# An antibody Fv against a leucine rich repeat variant from Demequina

Target sequence: MRLLARDRRAEVRAAVAASTTIPDDLALELLADRSAVVRWSLLTMRDGDLRFARALVDDPDEMNRAHARFMLFQAGERAEH

Starting Fv: VH: QVQLVQSGAEVKKPGSSVKVSCKASGGTFRIGPVSWVRQAPGQGLEWMGWIFATSGETNYAQKFQGRVIITADESSNTAYMELNSLKSEDTAVYYCAKRLFYSDGTTTTVSSGYQIIWGQGTMVTVSS VL: DIVLTQTPLSLPVSLGDQASISCRSSQSLLYGYGTNYLHWYLQKPGQSPKLLIYKASIRASGVPDRFSGSGSGTDFTLKISRVEAEDLGVYFCSQGPLVPGVTFGAGTKLELK

The two are predicted to dock like this:
């Protein structure tokens, strides 16, 4: 898993991010991934874990940002828009 | 580990009201809404509304607007659903349900993104 | 305004059969970069619903691998590869990130012939 999390292909790294059995430290490392699709996989596969929504609330990607803000709203965190 | 325990079955007359309680144990009551869903005998599931316990903000299905009141007591980790002006067609099992969210400092693993818990259900029978 | 249409409404089976249940949405449930907010529940008689599959294809914790979900956009399928007695009950699809969902399908009753 750790080797594949550093593969040059974003689709491979996104598949690692989508796995819910990877260690926390690896999941948190993937929050900094250059690909919006990798960060999306991380966000949506862990959308009950507010750590990931909070990390991506100001993400440069419009889809990630909107979804992270929506998750925080659903959780009752009245995040500024 | 998180459980929703509902109040017991009730038999009611038409025109009266019922108030069902839903107590959360194991401690994520404050994060995310509590939803109320009912199921008439032999029928499908029907969403009634939800409440955010910390703010008291509610959202009701249009069918129940004006008849349902959903409240929460954050200090006792309990949500309530009150349905007024009962009719025979309100005979159903009433469920509370909650999607679980996790925050920094919890013991919860970074596992599935969708964890949903349901109360055991409360049968409400409306008969003359 | 999203309508979920399940077929069939009743599915008689023998134990060991393969079963297939369909859910069709009036609007696409595909969001962002390939995430479908369509979920499957099983309700056994006298019990509350239990989540089986979320986001179209992901098994909830403790759900046997004989259950699989597939589909994207508007058309979704739940399959059971070998029906066991404990699988009998009513299956519901549900949509959206707000759960338990604001919209449910009418249900498919899986029952013995």
């Amino acid at each position: 898993m750790r080797l594949l999390a550093r593969d040059r292909r974003a689709e491979v790294r996104a598949a690692v991010a989508a796995s819910t059995t990877i260690p926390d430290d690896l999941a948190l490392e993937l929050l900094a991934d250059r690909s919006a699709v990798v960060r999306w996989s991380l966000l949506t596969m862990r959308d009950g874990d507010l750590r990931f929504a909070r990390a991506l609330v100001d993400d440069p990607d419009e889809m990630n940002r909107a979804h992270a803000r929506f998750m925080l709203f659903q959780a009752g965190e009245r995040a500024e828009h | 580990q998180v459980q929703l325990v509902q109040s017991g079955a009730e038999v009611k007359k038409p025109g009266s009201s019922v108030k069902v309680s839903c107590k959360a144990s194991g401690g994520t009551f404050r994060i995310g809404p509590v939803s109320w869903v009912r199921q008439a005998p032999g029928q499908g599931l029907e969403w009634m509304g939800w409440i955010f316990a910390t703010s008291g903000e509610t959202n009701y299905a249009q069918k129940f607007q004006g008849r349902v009141i959903i409240t929460a007591d954050e200090s006792s980790n309990t949500a309530y659903m009150e349905l007024n002006s009962l009719k025979s067609e309100d005979t159903a099992v009433y469920y509370c349900a909650k999607r679980l969210f996790y925050s920094d400092g919890t013991t919860t693993t970074v596992s599935s993104g969708y964890q949903i818990i349901w109360g055991q259900g409360t049968m409400v029978t409306v008969s003359s | 305004d999203i309508v979920l249409t399940q077929t069939p409404l009743s599915l008689p089976v023998s134990l060991g059969d393969q079963a297939s249940i369909s859910c069709r949405s009036s609007q696409s449930l595909l969001y962002g970069y390939g995430t479908n907010y369509l979920h499957w529940y099983l309700q056994k008689p006298g019990q509350s619903p239990k989540l089986l599959i979320y986001k179209a294809s992901i098994r909830a914790s403790g759900v046997p691998d004989r259950f699989s979900g597939s589909g994207s956009g508007t058309d979704f399928t739940l399959k059971i590869s070998r029906v066991e007695a404990e699988d009998l009950g009513v299956y519901f699809c549900s949509q959206g990130p707000l759960v338990p969902g604001v919209t449910f399908g009418a249900g498919t009753k899986l029952e013995l012939k």

Numbering runs sequentially along each chain. Antibody residues carry VH or VL, and all others belong to the target.

The site spans helices and loops. At the start, CDR-H3 lies along the Asp47–Leu50 stretch, CDR-L1 covers Trp40 and Met63, and CDR-H1, CDR-H2 and CDR-L3 gather around Phe70–Arg78. Each variant is compared with the working design, the best so far. All structures and binding effects here come from computation, not experiment.

## CDR-H3 and its neighbours

What does VH S103R do in CDR-H3?

It is inferior by the score. VH Ser103 hydrogen-bonds to Arg54, whereas the variant cannot be placed reliably on the target. A long, positive side chain probably sits poorly beside another arginine.

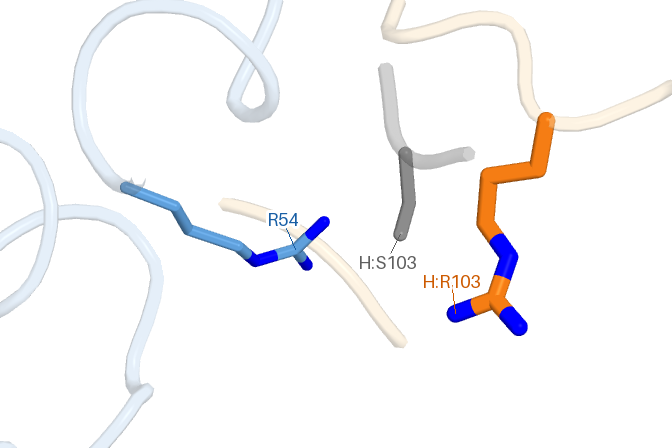
VH S103R overlaid on the earlier pose near Arg54, with the old side chain gray, the new one orange and target residues blue. Here and below, any dashes link polar atoms that lie close in one sampled model; the text follows the consensus of the predictions, so the two can differ.

How do VH L100H and VH V110T fare together in the same loop?

The score rates the pair inferior, and the binding position becomes uncertain. VH Leu100 only grazes Gly48, and VH Val110 brushes Thr20 and Arg46. Such light contacts do not explain the loss, and neither substitution can be singled out.

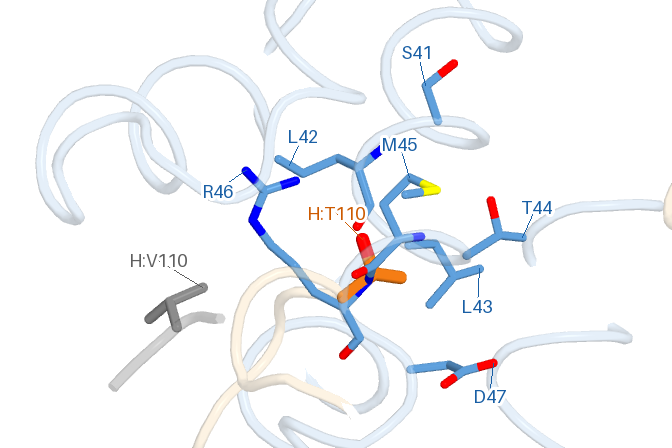
VH V110T overlaid on the earlier pose beside Ser41–Asp47.

What happens when VH F101V accompanies VH S103R?

This variant is far inferior by the score and has no dependable pose. VH Phe101 rests against Gly48, Leu50 and Ala75, a span valine is probably too short to cover. Since VH S103R alone costs less, removing the ring appears to add to the damage.

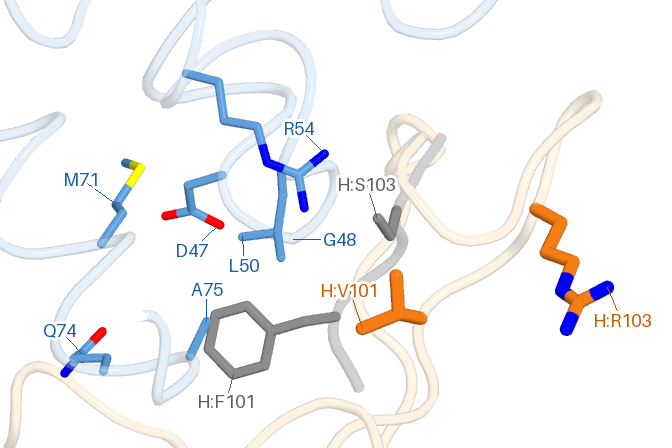
VH F101V and VH S103R overlaid on the earlier pose near Gly48, Leu50, Arg54 and Ala75.

How does VH P33A in CDR-H1 fare with VH Y102N in CDR-H3?

The pair is superior by the score and enters the working design. VH Asn102 keeps the tyrosine's backbone hydrogen bonds to Gly48 and Leu50, while also pressing against Asp49 and hydrogen-bonding to it. VH Ala33 skims Gln74 as proline did, and VL Pro97 gains contact with Gln74. An amide suits a carboxylate neighbour, but the credit cannot be divided between the substitutions.

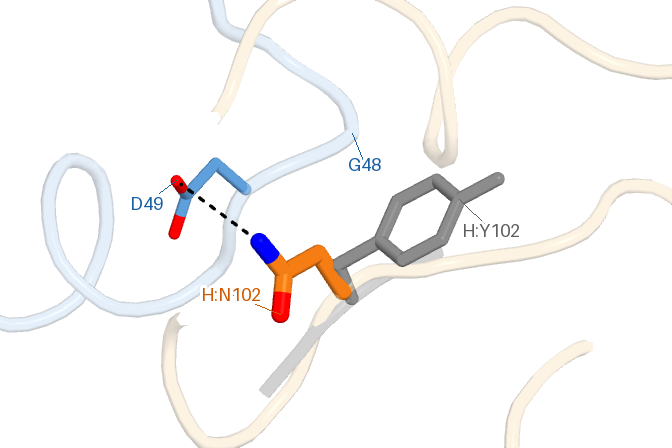
VH Y102N beside Gly48 and Asp49.

What is the effect of VH R99P at the base of CDR-H3?

By the score it is far inferior, with no trustworthy placement. VH Arg99 lies against Asp47 and forms a salt bridge with it. Proline cannot supply that charge and may also distort the loop.

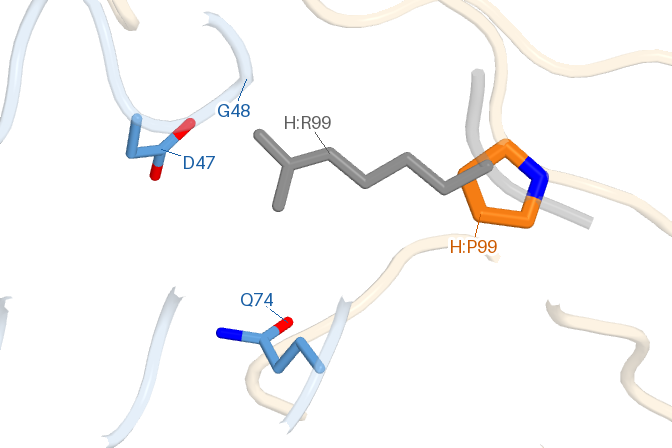
VH R99P overlaid on the earlier pose near Asp47, Gly48 and Gln74.

## The target's C-terminal region

Where does VH G32N in CDR-H1 leave the design?

It is superior by the score and is carried forward. VH Gly32 makes one backbone hydrogen bond with Ala75, while VH Asn32 bonds to the backbone of Phe73 and Gln74. Its amide plausibly satisfies exposed groups at the helix end.

Nearby, VH Glu57 trades its salt bridge with Arg78 for a hydrogen bond to His81. The contacts of VH Phe52 with Gly76 and VL Pro97 with Gln74 drop away.

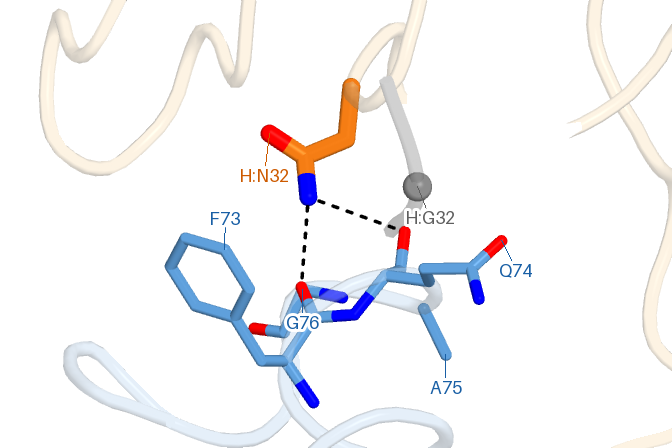
VH G32N beside Phe73–Gly76, with the earlier binder overlaid on the new pose.

How does VH E57L in CDR-H2 compare?

The result is far inferior by the score, and the model cannot settle on a pose. Leucine has no polar group to reproduce the hydrogen bond from VH Glu57 to His81, which may explain the fall.

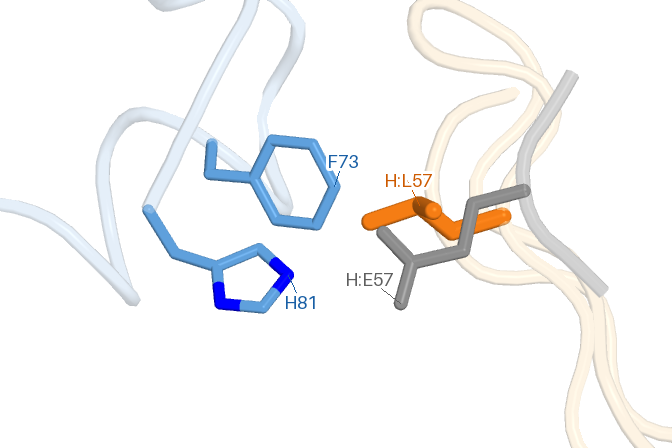
VH E57L overlaid on the earlier pose near Phe73 and His81.

What follows from VL V99P in CDR-L3?

The score finds it superior, so it joins the working design. VL Val99 has no consistent target contact, and proline only brushes Gln74. Elsewhere, hydrogen bonds reappear from VH Asn102 to Asp49 and between the backbones of VH Gly113 and Gly48, while VL Thr35 stops packing against Thr44. The benefit may be indirect, perhaps through a stiffer loop.

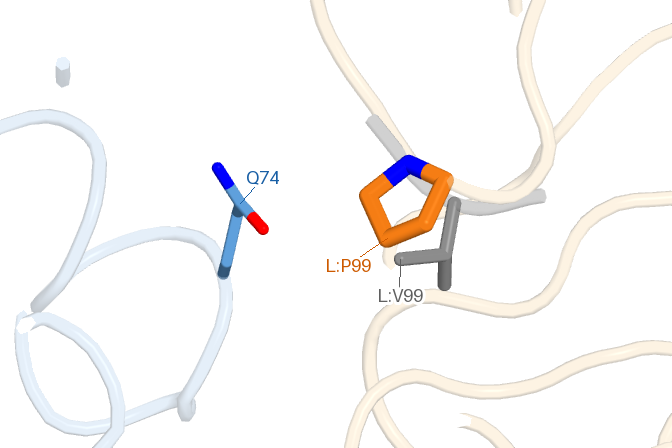
VL V99P beside Gln74.

## Around the aromatic contacts

What does VL Y33L do in CDR-L1?

It proves far inferior by the score. VL Tyr33 nestles among Ala36, Val37, Trp40, Asp61 and Met63 and hydrogen-bonds to Asp61. Leucine keeps the nonpolar neighbours but loses Asp61 entirely, suggesting that hydrophobic bulk alone is not enough here.

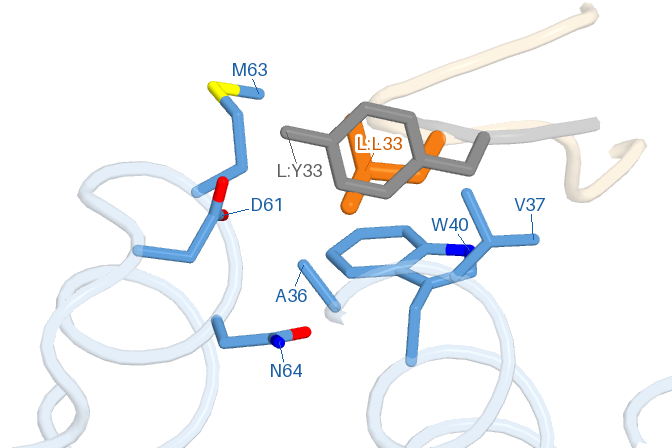
VL Y33L among Ala36, Val37, Trp40, Asp61 and Met63.

How do VH F101L and VH N102D work out together in CDR-H3?

They are far inferior by the score, leaving the pose in doubt. VH Phe101 now contacts Gln74 as well as Gly48, Leu50 and Ala75, and VH Asn102 bonds to Gly48, Asp49 and Leu50. Leucine lacks the flat ring, while aspartate would put a negative charge beside Asp49. Either could be responsible.

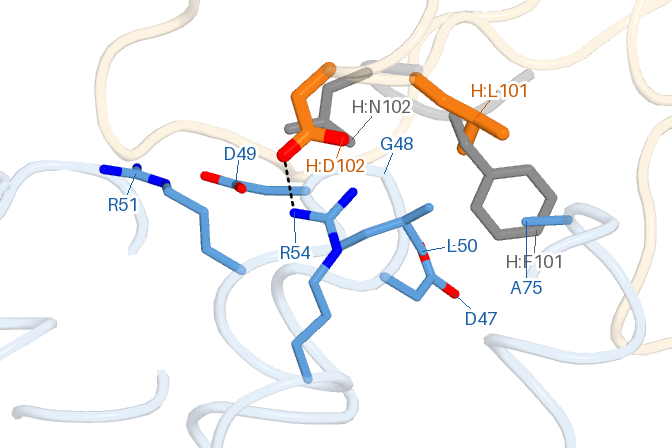
VH F101L and VH N102D near Asp47–Arg51 and Ala75.

And VH E57V, in CDR-H2?

This substitution is also far inferior by the score, with no reliable placement. Like leucine, valine cannot make the side-chain hydrogen bond to His81. Two nonpolar residues of different sizes faring alike suggest that the polar group matters.

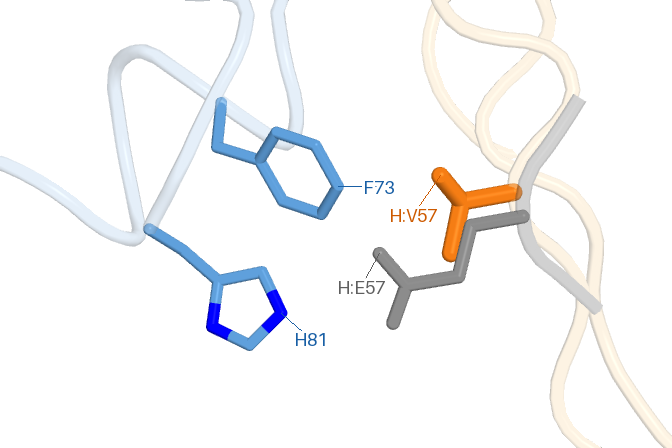
VH E57V overlaid on the earlier pose near Phe73 and His81.

What comes of VH F101Y with VH G113R, both in CDR-H3?

The score places the combination as far inferior. VH Tyr101 retains Gly48, Leu50 and Ala75 but loses Gln74. VH Arg113 merely grazes Gly48, without the backbone hydrogen bond that glycine makes, and VH Glu57 lets go of His81. Crowding at the former glycine is plausible, though the added hydroxyl could also contribute.

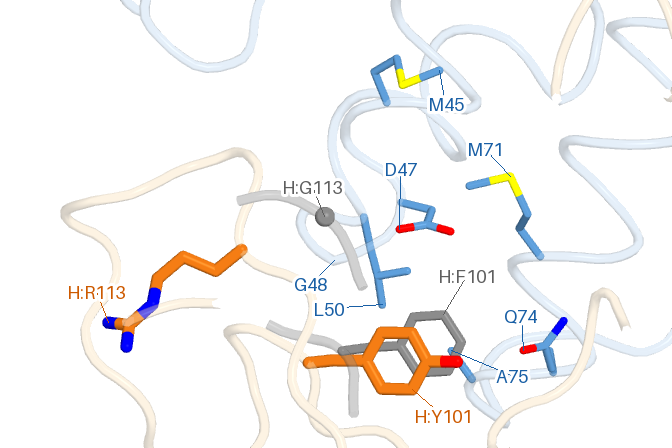
VH F101Y and VH G113R near Gly48, Leu50, Gln74 and Ala75.

How does VL P97D in CDR-L3 compare?

It is about level by the score and is not adopted. VL Pro97 leans on Phe70, whereas aspartate only skims Phe70 and Gln74. VH Asn32 shifts its hydrogen bonding from the backbone of Phe73 and Gln74 to that of Ala75, and VL Leu98 loses Gln74. This patch seems able to rearrange at little cost.

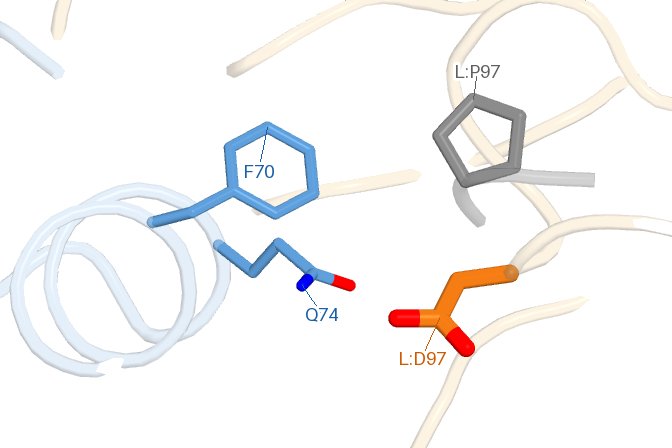
VL P97D beside Phe70 and Gln74.

What does VH F101A do on its own?

It comes out far inferior by the score, and its position on the target is unresolved. A methyl group cannot span Gly48, Leu50, Gln74 and Ala75. This single substitution is the clearest evidence that the phenylalanine helps carry the interface.

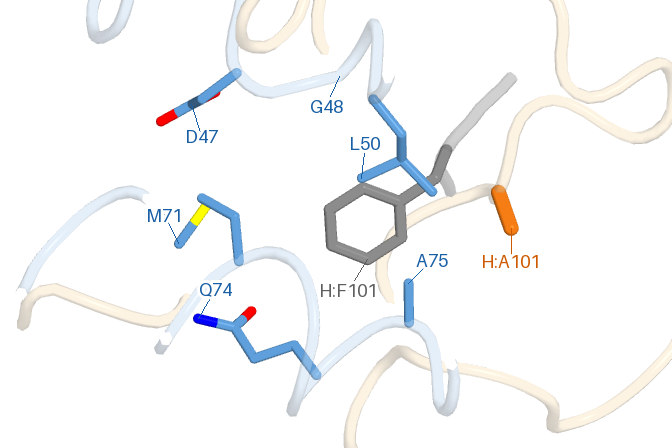
VH F101A overlaid on the earlier pose near Gly48, Leu50, Gln74 and Ala75.

## CDR-L1 and the rim of CDR-H3

What is the effect of VL G34I in CDR-L1?

By the score, the variant is far inferior. VL Gly34 lightly touches Trp40, and isoleucine settles against Ser41 instead. The new contact does not explain the drop, but a branched side chain may strain a turn suited to glycine.

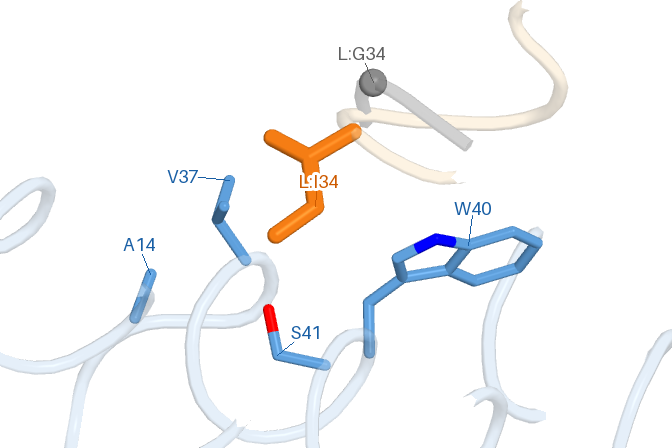
VL G34I near Val37, Trp40 and Ser41.

How does VH V110R in CDR-H3 fare?

The score is essentially unchanged, and the working design keeps valine. VH Val110 now brushes Asp24, Arg46, Asp49 and Arg51. Arginine brushes all but Arg46 and forms no salt bridge with either aspartate, while VH Gly113 loses its backbone bond to Gly48. The position is probably too peripheral for the charge to help.

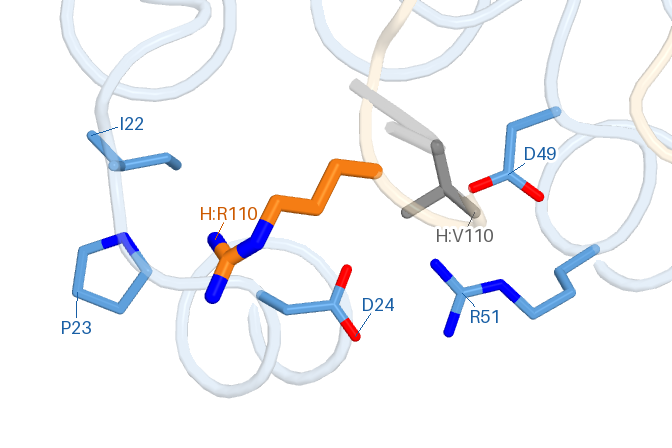
VH V110R near Asp24, Asp49 and Arg51.

What happens with VL Y33S in CDR-L1?

It is far inferior by the score, and the antibody adopts a different pose. Serine only grazes Arg69, with none of the tyrosine's contacts around Trp40 and Asp61. Together with the leucine result, this suggests the site needs both a ring and a hydroxyl that reaches Asp61.

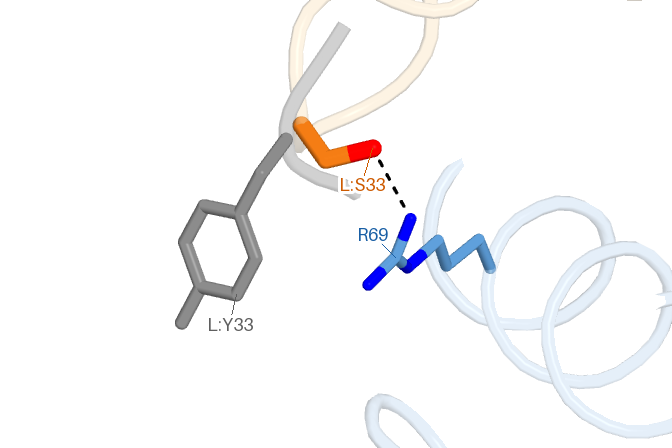
VL Y33S near Arg69, with the earlier binder overlaid on the new pose.

What about VL G32S in the same loop?

The score marks it inferior. VL Gly32 skims Trp40 and Met63. Serine sits more firmly on Met63, but VL Thr35 no longer packs against Trp40, so even a small side chain may displace the loop.

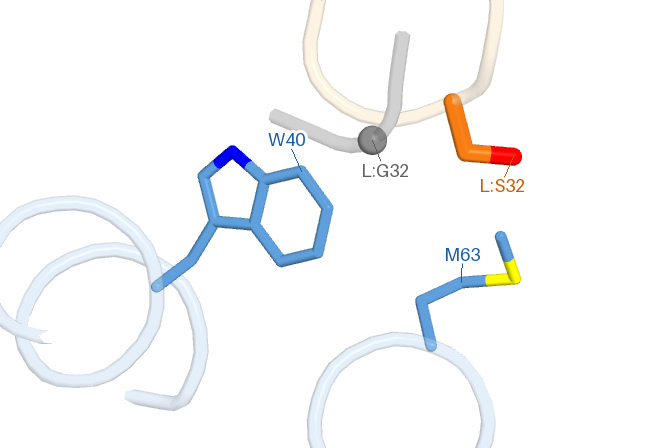
VL G32S beside Trp40 and Met63.

## The resulting design

The best design combines VH G32N, VH P33A, VH Y102N and VL V99P. It is far superior to the start by the score, and its predicted interface is moderately confident.

Final Fv: VH: QVQLVQSGAEVKKPGSSVKVSCKASGGTFRINAVSWVRQAPGQGLEWMGWIFATSGETNYAQKFQGRVIITADESSNTAYMELNSLKSEDTAVYYCAKRLFNSDGTTTTVSSGYQIIWGQGTMVTVSS VL: DIVLTQTPLSLPVSLGDQASISCRSSQSLLYGYGTNYLHWYLQKPGQSPKLLIYKASIRASGVPDRFSGSGSGTDFTLKISRVEAEDLGVYFCSQGPLPPGVTFGAGTKLELK

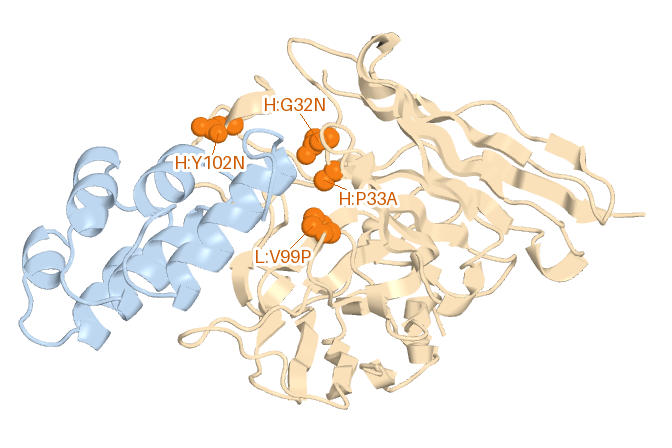
The final complex, with the target pale blue, the binder pale orange and side chains that differ from the start as orange spheres.

## What this target wants

The predictions favor two aromatic anchors: VH Phe101 across Gly48, Leu50, Gln74 and Ala75, and VL Tyr33 against Trp40 with its hydroxyl reaching Asp61. They also favor a positive VH Arg99 at Asp47, which VL Lys55 pairs with too, and a polar VH Glu57 toward His81.

Asparagine at VH position 32 suits the backbone of Phe73 and Gln74, and proline at VL position 99 seems to help indirectly. VH Asn102 beside Asp49 is favored as part of a pair with VH Ala33. VH position 110 and VL position 97 each tolerate the charged residue tried, without gain.

The predictions argue against shrinking either anchor, removing the charge at VH position 99, making VH position 57 nonpolar, or setting arginine beside Arg54. They favor leaving VL Gly32 and VL Gly34 small, and less certainly VH Gly113, where the loops pass close to the target.